# Designing a minibinder against a bacterial winged helix-turn-helix regulator

The target, a bacterial winged helix-turn-helix transcriptional regulator: MGFSLAAVQGFFKVLCDDSRLRILQALGGGERALSEILERTGLPQTLASFHLRILREAGVLAAERRGPFVYYRLAEPSLLNLLEACTKYAESMSDPKASKASPDFQWPPWARMCRMMGNRRR

The starting binder, 87 residues long: SAEERARRRLERKYAPYFRYARRHGVSEEILVAAIRGAEEEPDELAGEDLKGRILYHLYRAMQAAPPGSPERRRIRRAFEEIARRLQ

The two are predicted to dock like this:
């Protein structure tokens, strides 16, 4: 059972963000330009660029310039299998009815995004 | 001097950000550092939004500051205010 605690913790910290998960979901197994990512996620361009930079610097995404456009893809497509496993585990935890009704990974609650929106918080 | 001209160039180019910072008590020194970082970074991916790079530099500065420090709180406030402005 040898695994690096620091590496695993860092990996999950990068994935633990509603906007970054939306970007990964929008990419799936394909390659997409920034404009497509914006359309699929509904994110403002500046926030999408910020999150894409974090994902690229962490090695989760690869980016390639083709002419005037930049295309993004998962660096390792097997990440989709991992996310699927995480979803399955999360949905089967504590209460099956509660897990089935509102999976945390698909729900972008306004409270979790509050500090990015800048209202009277910390 | 050359340093003074460079600072004035940044203040002119990003004037709305500096006016916003002054109005909302955001440190201009923190803002200047983030803008310089964003402009000086090699741009291998020309399609990336410069404003997003400014936010990235604020984010990294925040992460580098000691947890619970006044410096981290000031940088966090700068990050949050600039992010709100760009929405």
């Amino acid at each position: 059972m040898g695994f690096s605690l620091a590496a695993v913790q860092g990996f999950f910290k990068v994935l633990c963000d509603d906007s970054r998960l939306r970007i990964l979901q929008a990419l799936g197994g394909g390659e997409r330009a920034l404009s497509e990512i914006l359309e699929r996620t509904g994110l403002p361009q500046t926030l999408a660029s910020f999150h894409l930079r974090i994902l690229r610097e962490a090695g989760v995404l690869a980016a390639e310039r083709r002419g005037p456009f930049v295309y993004y893809r998962l660096a390792e497509p097997s990440l989709l299998n991992l996310l699927e496993a995480c979803t399955k585990y999360a949905e089967s935890m504590s209460d099956p009815k509660a897990s089935k009704a509102s999976p945390d990974f698909q729900w972008p609650p306004w409270a979790r995004m509050c500090r990015m929106m800048g209202n009277r918080r910390r | 001097s050359a340093e003074e001209r460079a600072r004035r160039r940044l203040e002119r180019k990003y004037a709305p950000y500096f006016r916003y910072a002054r109005r909302h008590g955001v440190s201009e020194e923190i803002l200047v550092a983030a803008i310089r970082g964003a402009e000086e970074e090699p741009d291998e991916l020309a399609g990336e939004d410069l404003k997003g790079r400014i936010l990235y530099h604020l984010y990294r500065a925040m992460q580098a500051a000691p947890p619970g420090s006044p410096e981290r709180r000031r940088i966090r406030r700068a990050f949050e205010e600039i992010a709100r402005r760009l929405q």

The site centers on a helical stretch of the target. Thr46, Leu47, Phe50 and Ile54 form a largely nonpolar surface, followed by the charged Arg53, Arg56 and Glu57, with Arg65 and Val70 on nearby strands. The binder meets it with helices 3 and 4 and the loop before helix 3.

All structures and binding effects here are model predictions, not experimental findings.

## Trial 1: p.Glu11Arg, p.Glu41Asp, p.Glu44Pro and p.Lys51Ala

The binder's Glu11 has no steady target contact. Its Glu41 forms a salt bridge with target Arg53 but lies near target Glu57, Glu44 grazes target Arg65, and Lys51 rests on target Thr46. Assuming the binder acquires these mutations, the complex is predicted to be more stable, and all four carry forward.

Asp41 keeps the bridge without the nearby like charge, Pro44 makes a backbone hydrogen bond to target Arg65, and binder Asp43 now pairs with target Arg53 and Arg56. Arg11 stays out of contact and Ala51 contributes little. A stiffer loop with better-placed acids may explain the gain, though no mutation is isolated.

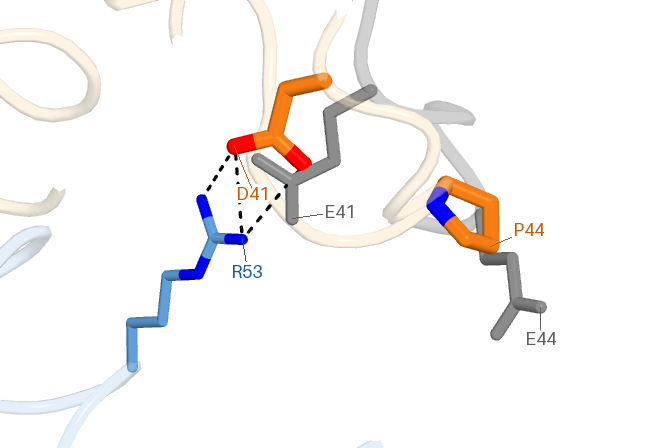
p.Glu41Asp and p.Glu44Pro near target Arg53, with old side chains in gray, new ones in orange and target residues in blue. Here and below, any dashes link polar atoms that lie close in one sampled model; the discussion ignores those that don't recur across predictions.

## Trial 2: p.Leu55Asn and p.Tyr59Gly

In binder helix 3, Leu55 and Tyr59 both lean on target Phe50, and Tyr59 also reaches target Ile54. This variant behaves in the model as a severely compromised binder next to the best design so far.

Asn55 has no steady contact, Gly59 hardly meets Phe50, and the binder shifts. Stripping the cover from a hydrophobic patch is the likely cost, and glycine may also weaken the helix.

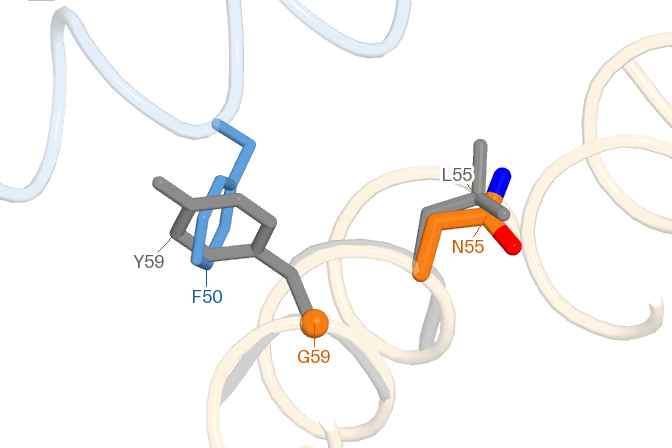
p.Tyr59Gly and p.Leu55Asn beside target Phe50, with the old binder laid onto the new pose.

## Trial 3: p.Arg53Gln and p.Tyr59Arg

The binder's Arg53 brushes the target's own Arg53, while Tyr59 covers target Phe50 and Ile54. With both mutations on the binder, predicted binding is far down against the best design so far.

Gln53 hydrogen-bonds to target Arg53, but binder Asp43 loses its bridge to that residue. Arg59 still lies on the hydrophobic pair, yet brings a positive charge near target Arg20. Either effect could hurt.

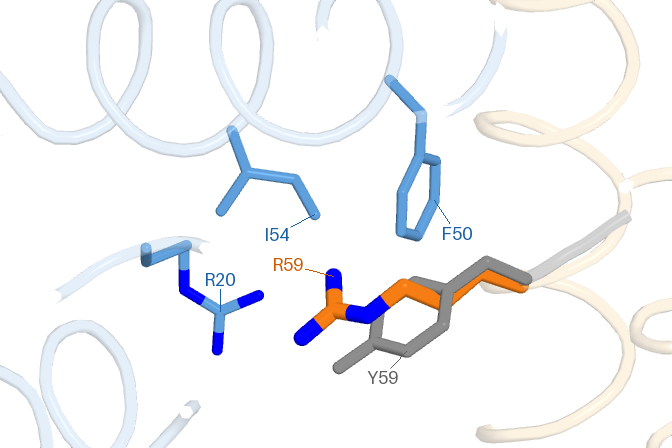
p.Tyr59Arg with target Arg20, Phe50 and Ile54, the old binder laid onto the new pose.

## Trial 4: p.Ala46Gln and p.Tyr56Ile

Binder Ala46, in the loop, skims target Arg53 and Arg56. Binder Tyr56 spans target Phe50, Arg53, Ile54 and Glu57. Judged against the best design so far, this variant's predicted hold is looser.

Gln46 settles against target Arg53, and binder Arg60 pairs with Glu57 while approaching target Arg53. Ile56 no longer reaches Glu57, so a branched side chain may fill this broad spot less well than a ring.

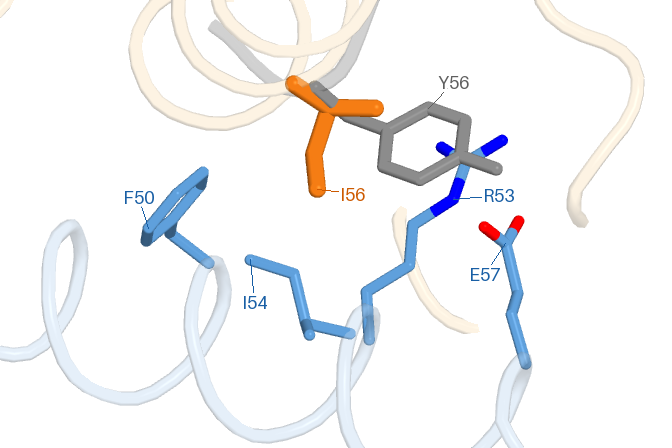
p.Tyr56Ile with target Phe50, Arg53, Ile54 and Glu57.

## Trial 5: p.Asp41Ile and p.Asp49Leu

Both are binder loop acids: Asp41 bridges to target Arg53, and Asp49 hydrogen-bonds to target Thr46. When the mutations are modeled, the complex is greatly destabilized.

No reliable pose emerges, so the new contacts are unknown. Neither hydrophobic side chain can make those polar bonds, which plausibly leaves the loop unanchored.

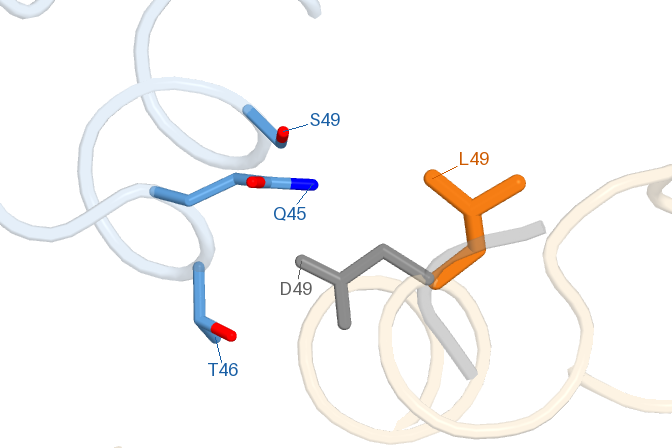
p.Asp49Leu near target Gln45, Thr46 and Ser49, with the variant laid onto the earlier design's pose.

## Trial 6: p.Asp49Tyr, p.Arg53His, p.Tyr56Phe and p.Tyr59Ala

Binder Asp49 bonds to target Thr46, binder Arg53 grazes target Arg53, and the two tyrosines cover target Phe50 and Ile54. Predicted binding deteriorates versus the best design so far.

The pose shifts. Tyr49 moves to target Ser49 and His53 bonds to target Arg53, while Phe56 loses Phe50 and Ala59 loses Ile54. The new contacts apparently fail to make up for thinner hydrophobic cover.

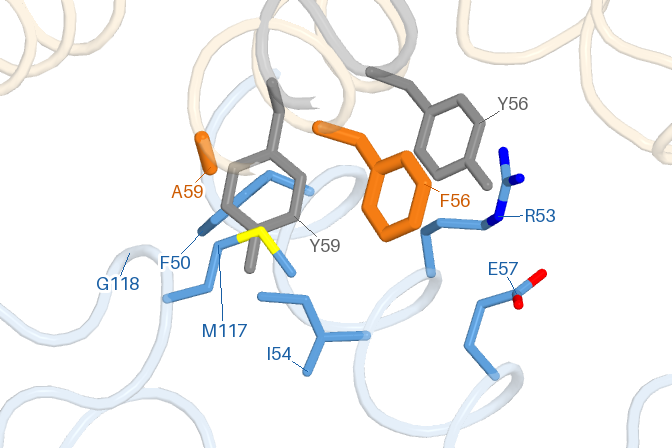
p.Tyr56Phe and p.Tyr59Ala with target residues including Phe50, Arg53, Ile54 and Glu57.

## Trial 7: p.Gln63Glu and p.Phe79Val

Binder Gln63, in helix 3, has no steady target contact, and Phe79, in helix 4, sits against target Phe50. With these mutations the complex is expected to be more stable, and both join the best design so far.

Glu63 remains out of contact and Val79 only grazes Phe50. The contacts don't explain the gain.

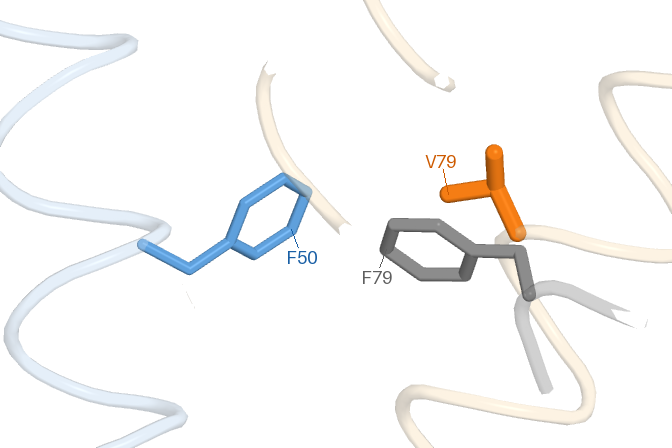
p.Phe79Val beside target Phe50.

## Trial 8: p.Gly52Gln, p.Arg53Trp, p.Tyr56Lys and p.Tyr59Phe

On binder helix 3, Gly52 skims target Thr46 and Phe50, Arg53 skims target Arg53, and both tyrosines lie over Phe50 and Ile54. The variant is modeled as a far poorer binder than the best design so far.

It has no dependable pose. Lys56 would put a positive charge between hydrophobic residues and target Arg53, and the bulkier Gln52 and Trp53 may crowd the interface, but these effects can't be separated.

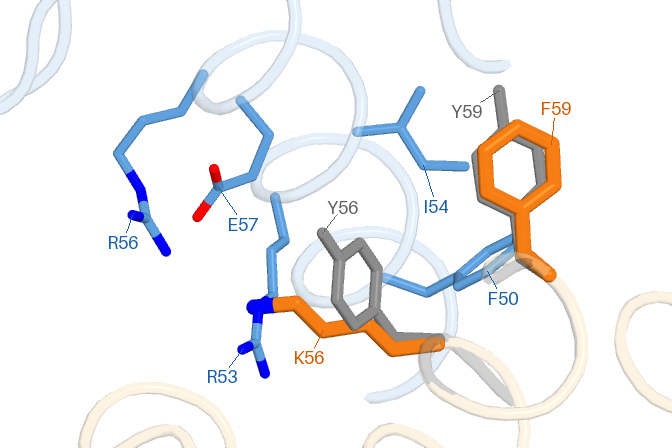
p.Tyr56Lys and p.Tyr59Phe near target Phe50, Arg53, Ile54, Arg56 and Glu57, with the variant laid onto the earlier design's pose.

## Trial 9: p.Tyr59His and p.Val79Phe

Binder Tyr59 rests on target Phe50 and Ile54, and Val79 just reaches Phe50. With this pair on the binder, predicted binding is about flat, so the best design so far stands.

His59 keeps both contacts, Phe79 regains its packing on Phe50, and binder Tyr56 hydrogen-bonds to target Glu57. A smaller ring seems tolerable at 59, at least alongside Phe79.

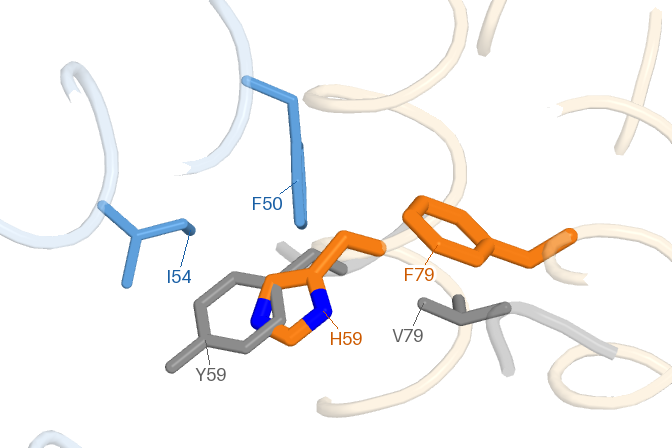
p.Tyr59His and p.Val79Phe with target Phe50 and Ile54.

## Trial 10: p.Asp49Met, p.Leu55Lys, p.Glu80Tyr and p.Arg84Lys

Binder Asp49 bonds to target Thr46 and Leu55 packs against target Phe50, while Glu80 and Arg84 in helix 4 have no steady contact. Against the best design so far, the computed hold is much looser.

The model finds no convincing pose. Losing the hydrogen bond while placing a charge beside Phe50 is a likely cause.

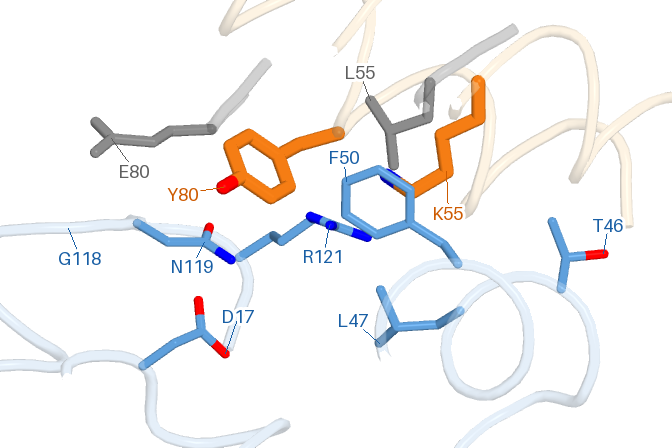
p.Leu55Lys and p.Glu80Tyr with target residues including Thr46, Leu47 and Phe50.

## Trial 11: p.Asp49Gln, p.Ala51Ser, p.Leu55Trp and p.Glu80Gly

Binder Asp49 bonds to target Thr46, Ala51 grazes it, Leu55 meets target Phe50, and Glu80 has no steady partner. Modeling these mutations strongly destabilizes the complex.

Yet Gln49 keeps the hydrogen bond, and Trp55 spreads over target Thr46, Leu47 and Phe50. Ser51 and Gly80 make no steady contact. More contact isn't always a better fit: tryptophan may be too large, or glycine may unsettle helix 4.

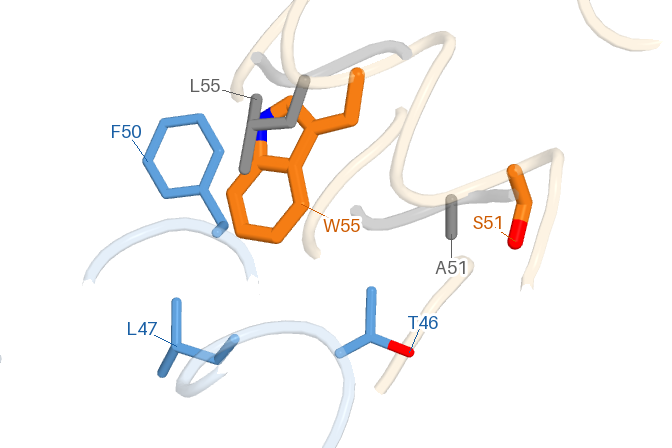
p.Leu55Trp and p.Ala51Ser with target Thr46, Leu47 and Phe50.

## Trial 12: p.Asp41Ser, p.Asp49Leu, p.Arg84His and p.Leu86Trp

Binder Asp41 pairs with target Arg53, Asp49 and Leu86 both contact target Thr46, and Arg84 has no steady contact. Predicted binding falls far below the best design so far.

No trustworthy pose results. As in trial 5, both loop acids are gone, which suggests a shared cause, though the bulk of Trp86 could contribute.

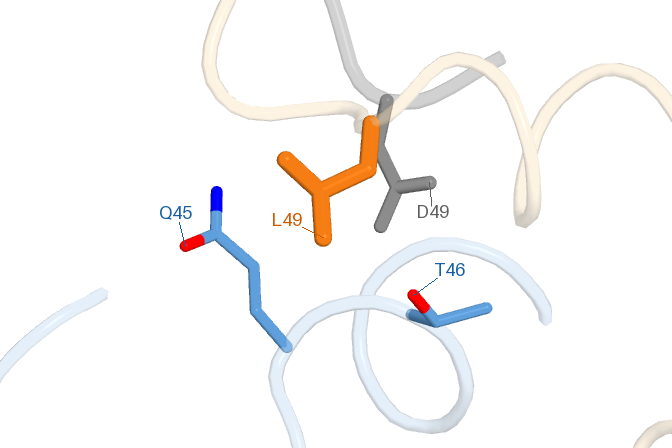
p.Asp49Leu near target Gln45 and Thr46.

## Trial 13: p.Arg53Gln and p.Arg60Glu

Binder Arg53 brushes target Arg53, and binder Arg60 has no steady contact. If the binder takes both mutations, the complex is predicted to be less stable than with the best design so far.

Gln53 again bonds to target Arg53, Glu60 finds no partner, and binder Arg72 approaches the like-charged target Lys13. The contacts offer no clear reason for the loss.

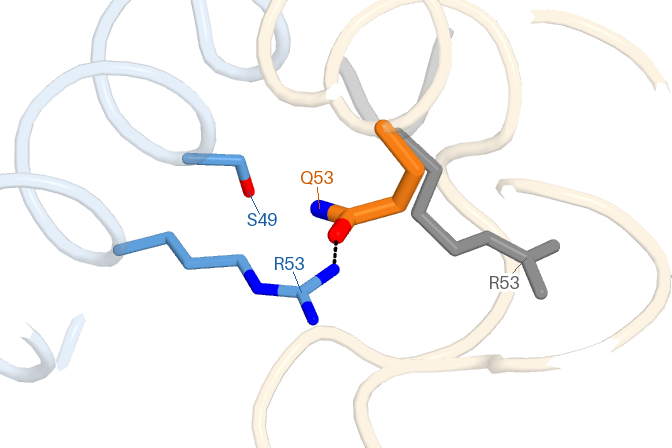
p.Arg53Gln with target Ser49 and Arg53.

## Trial 14: p.Asp41His and p.Leu86Val

Binder Asp41 bridges to target Arg53, and Leu86 rests on target Thr46. The variant behaves in the model as a much weaker binder than the best design so far.

His41 and Val86 only graze those partners. Losing a salt bridge and a packing contact together probably accounts for the drop.

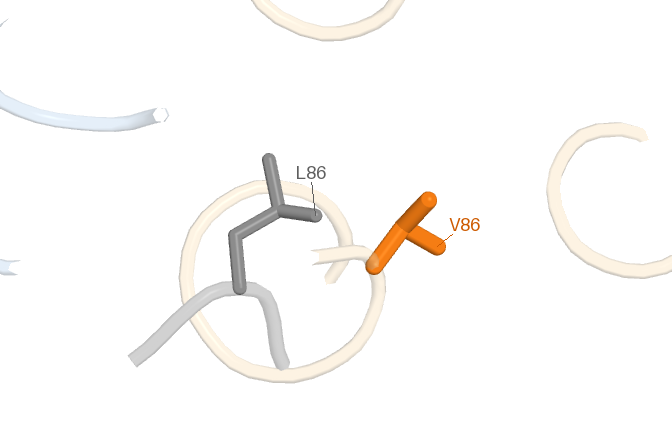
p.Leu86Val, with the old binder laid onto the new pose and no target residue close enough to draw.

## Trial 15: p.Pro44Tyr and p.Leu55Phe

Binder Pro44 makes a backbone hydrogen bond to target Arg65, and Leu55 lies against target Phe50. With these two mutations, computed binding is sharply down from the best design so far.

Tyr44 loses the bond and just skims target Arg56, and binder Asp43 stops packing against target Arg53. Phe55 adds target Thr46 to its contacts. The loop may have lost its shape, or position 55 may lack room for a ring.

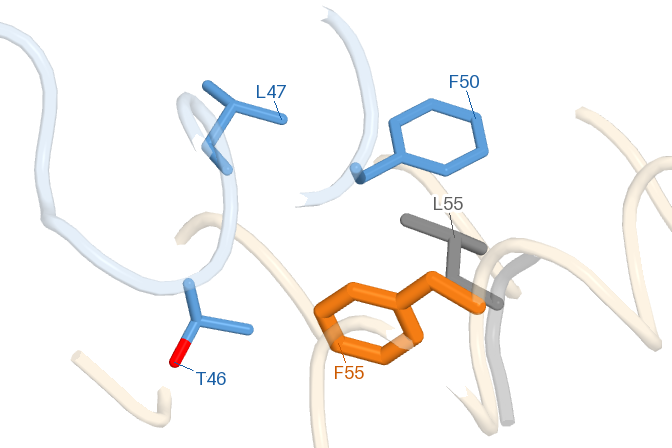
p.Leu55Phe with target Thr46, Leu47 and Phe50.

## Trial 16: p.Ala51Glu, p.His57Phe, p.Glu80Gln and p.Arg84Ile

Binder Ala51 grazes target Thr46 and His57 grazes target Arg53, while Glu80 and Arg84 have no steady contact. The predicted hold is neither firmer nor looser than that of the best design so far, which stays in place.

The new side chains are just as peripheral, which probably explains the tolerance.

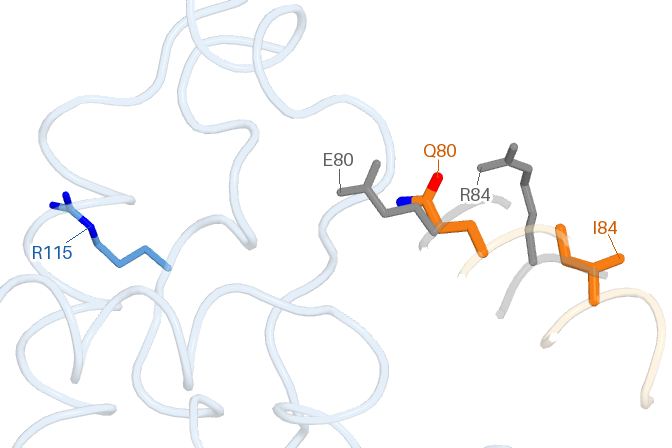
p.Glu80Gln and p.Arg84Ile with target Arg115.

## Trial 17: p.Leu50Ile and p.Tyr56Phe

Binder Leu50, in helix 3, has no steady contact, and Tyr56 spans target Phe50, Arg53, Ile54 and Glu57. When these mutations are modeled, the complex is stabilized, and both carry forward.

Phe56 keeps all those contacts, and Ile50 stays off the target. Binder Arg60 gains a salt bridge to Glu57, although it nears target Arg53 and binder Arg72 nears target Lys13. The ring seems sufficient without its hydroxyl, but neither mutation can take sole credit, and the same bridge appeared in trial 4's loss.

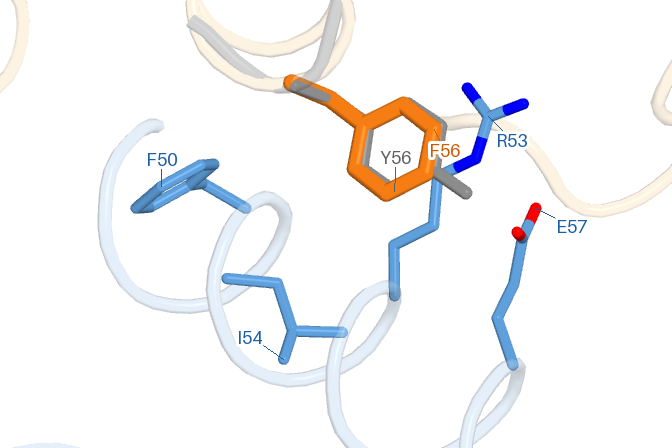
p.Tyr56Phe with target Phe50, Arg53, Ile54 and Glu57.

## Trial 18: p.Arg53Gln and p.Tyr59His

Binder Arg53 skims target Arg53, and Tyr59 covers target Phe50 and Ile54. Predicted binding deteriorates steeply versus the best design so far.

His59 keeps its contacts, Gln53 only grazes target Arg53, and binder Asp43 loses its bridge to that arginine. Gln53 is a suspect, since every variant carrying it fares worse, but His59 also lacks the Phe79 that accompanied it in trial 9.

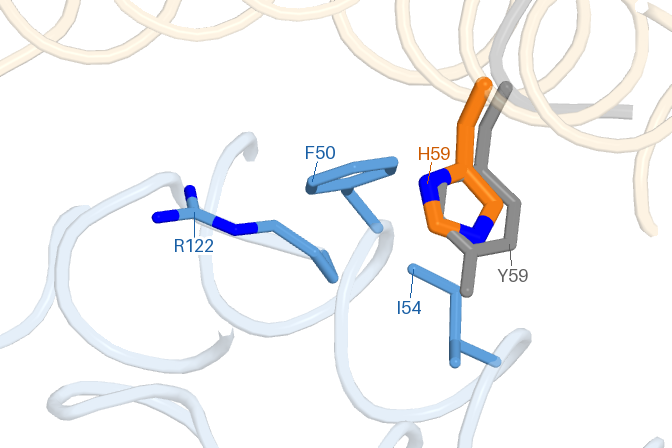
p.Tyr59His with target Phe50, Ile54 and Arg122.

## The final design

The best design overall comes from trial 17: SAEERARRRLRRKYAPYFRYARRHGVSEEILVAAIRGAEEDPDPLAGEDIAGRILFHLYRAMEAAPPGSPERRRIRRAVEEIARRLQ

It carries p.Glu11Arg, p.Glu41Asp, p.Glu44Pro, p.Leu50Ile, p.Lys51Ala, p.Tyr56Phe, p.Gln63Glu and p.Phe79Val. It is predicted to bind far better than the starting binder, with a confidently modeled interface.

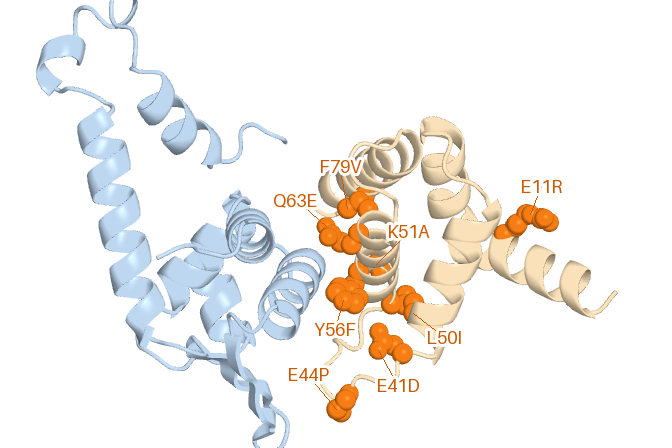
The final complex, with the target in pale blue, the binder in pale orange and side chains that differ from the start as orange spheres.

## What this target wants from a binder

The predictions favor fitted hydrophobic cover for target Phe50 and Ile54: leucine at binder position 55 and aromatic rings at 56 and 59. Binder Leu86 extends that cover to target Thr46 and Leu47.

They also favor a well-anchored acidic loop. Binder Asp41 pairs with target Arg53, Asp43 with target Arg53 and Arg56, and Asp49 hydrogen-bonds to target Thr46. Binder Pro44 offers its backbone to target Arg65, while Leu45 nestles against target Arg56, Arg65 and Val70.

Since mutations came in groups, the cautions are inferences. The predictions argue against replacing binder Asp41 or Asp49, putting polar or aromatic residues at 55, and placing positive charges at 56 or 59. Tiny side chains at 59 also fare poorly, as does every variant that replaces binder Arg53, despite its light contact. Peripheral binder positions 51, 57, 80 and 84 appear to leave more freedom.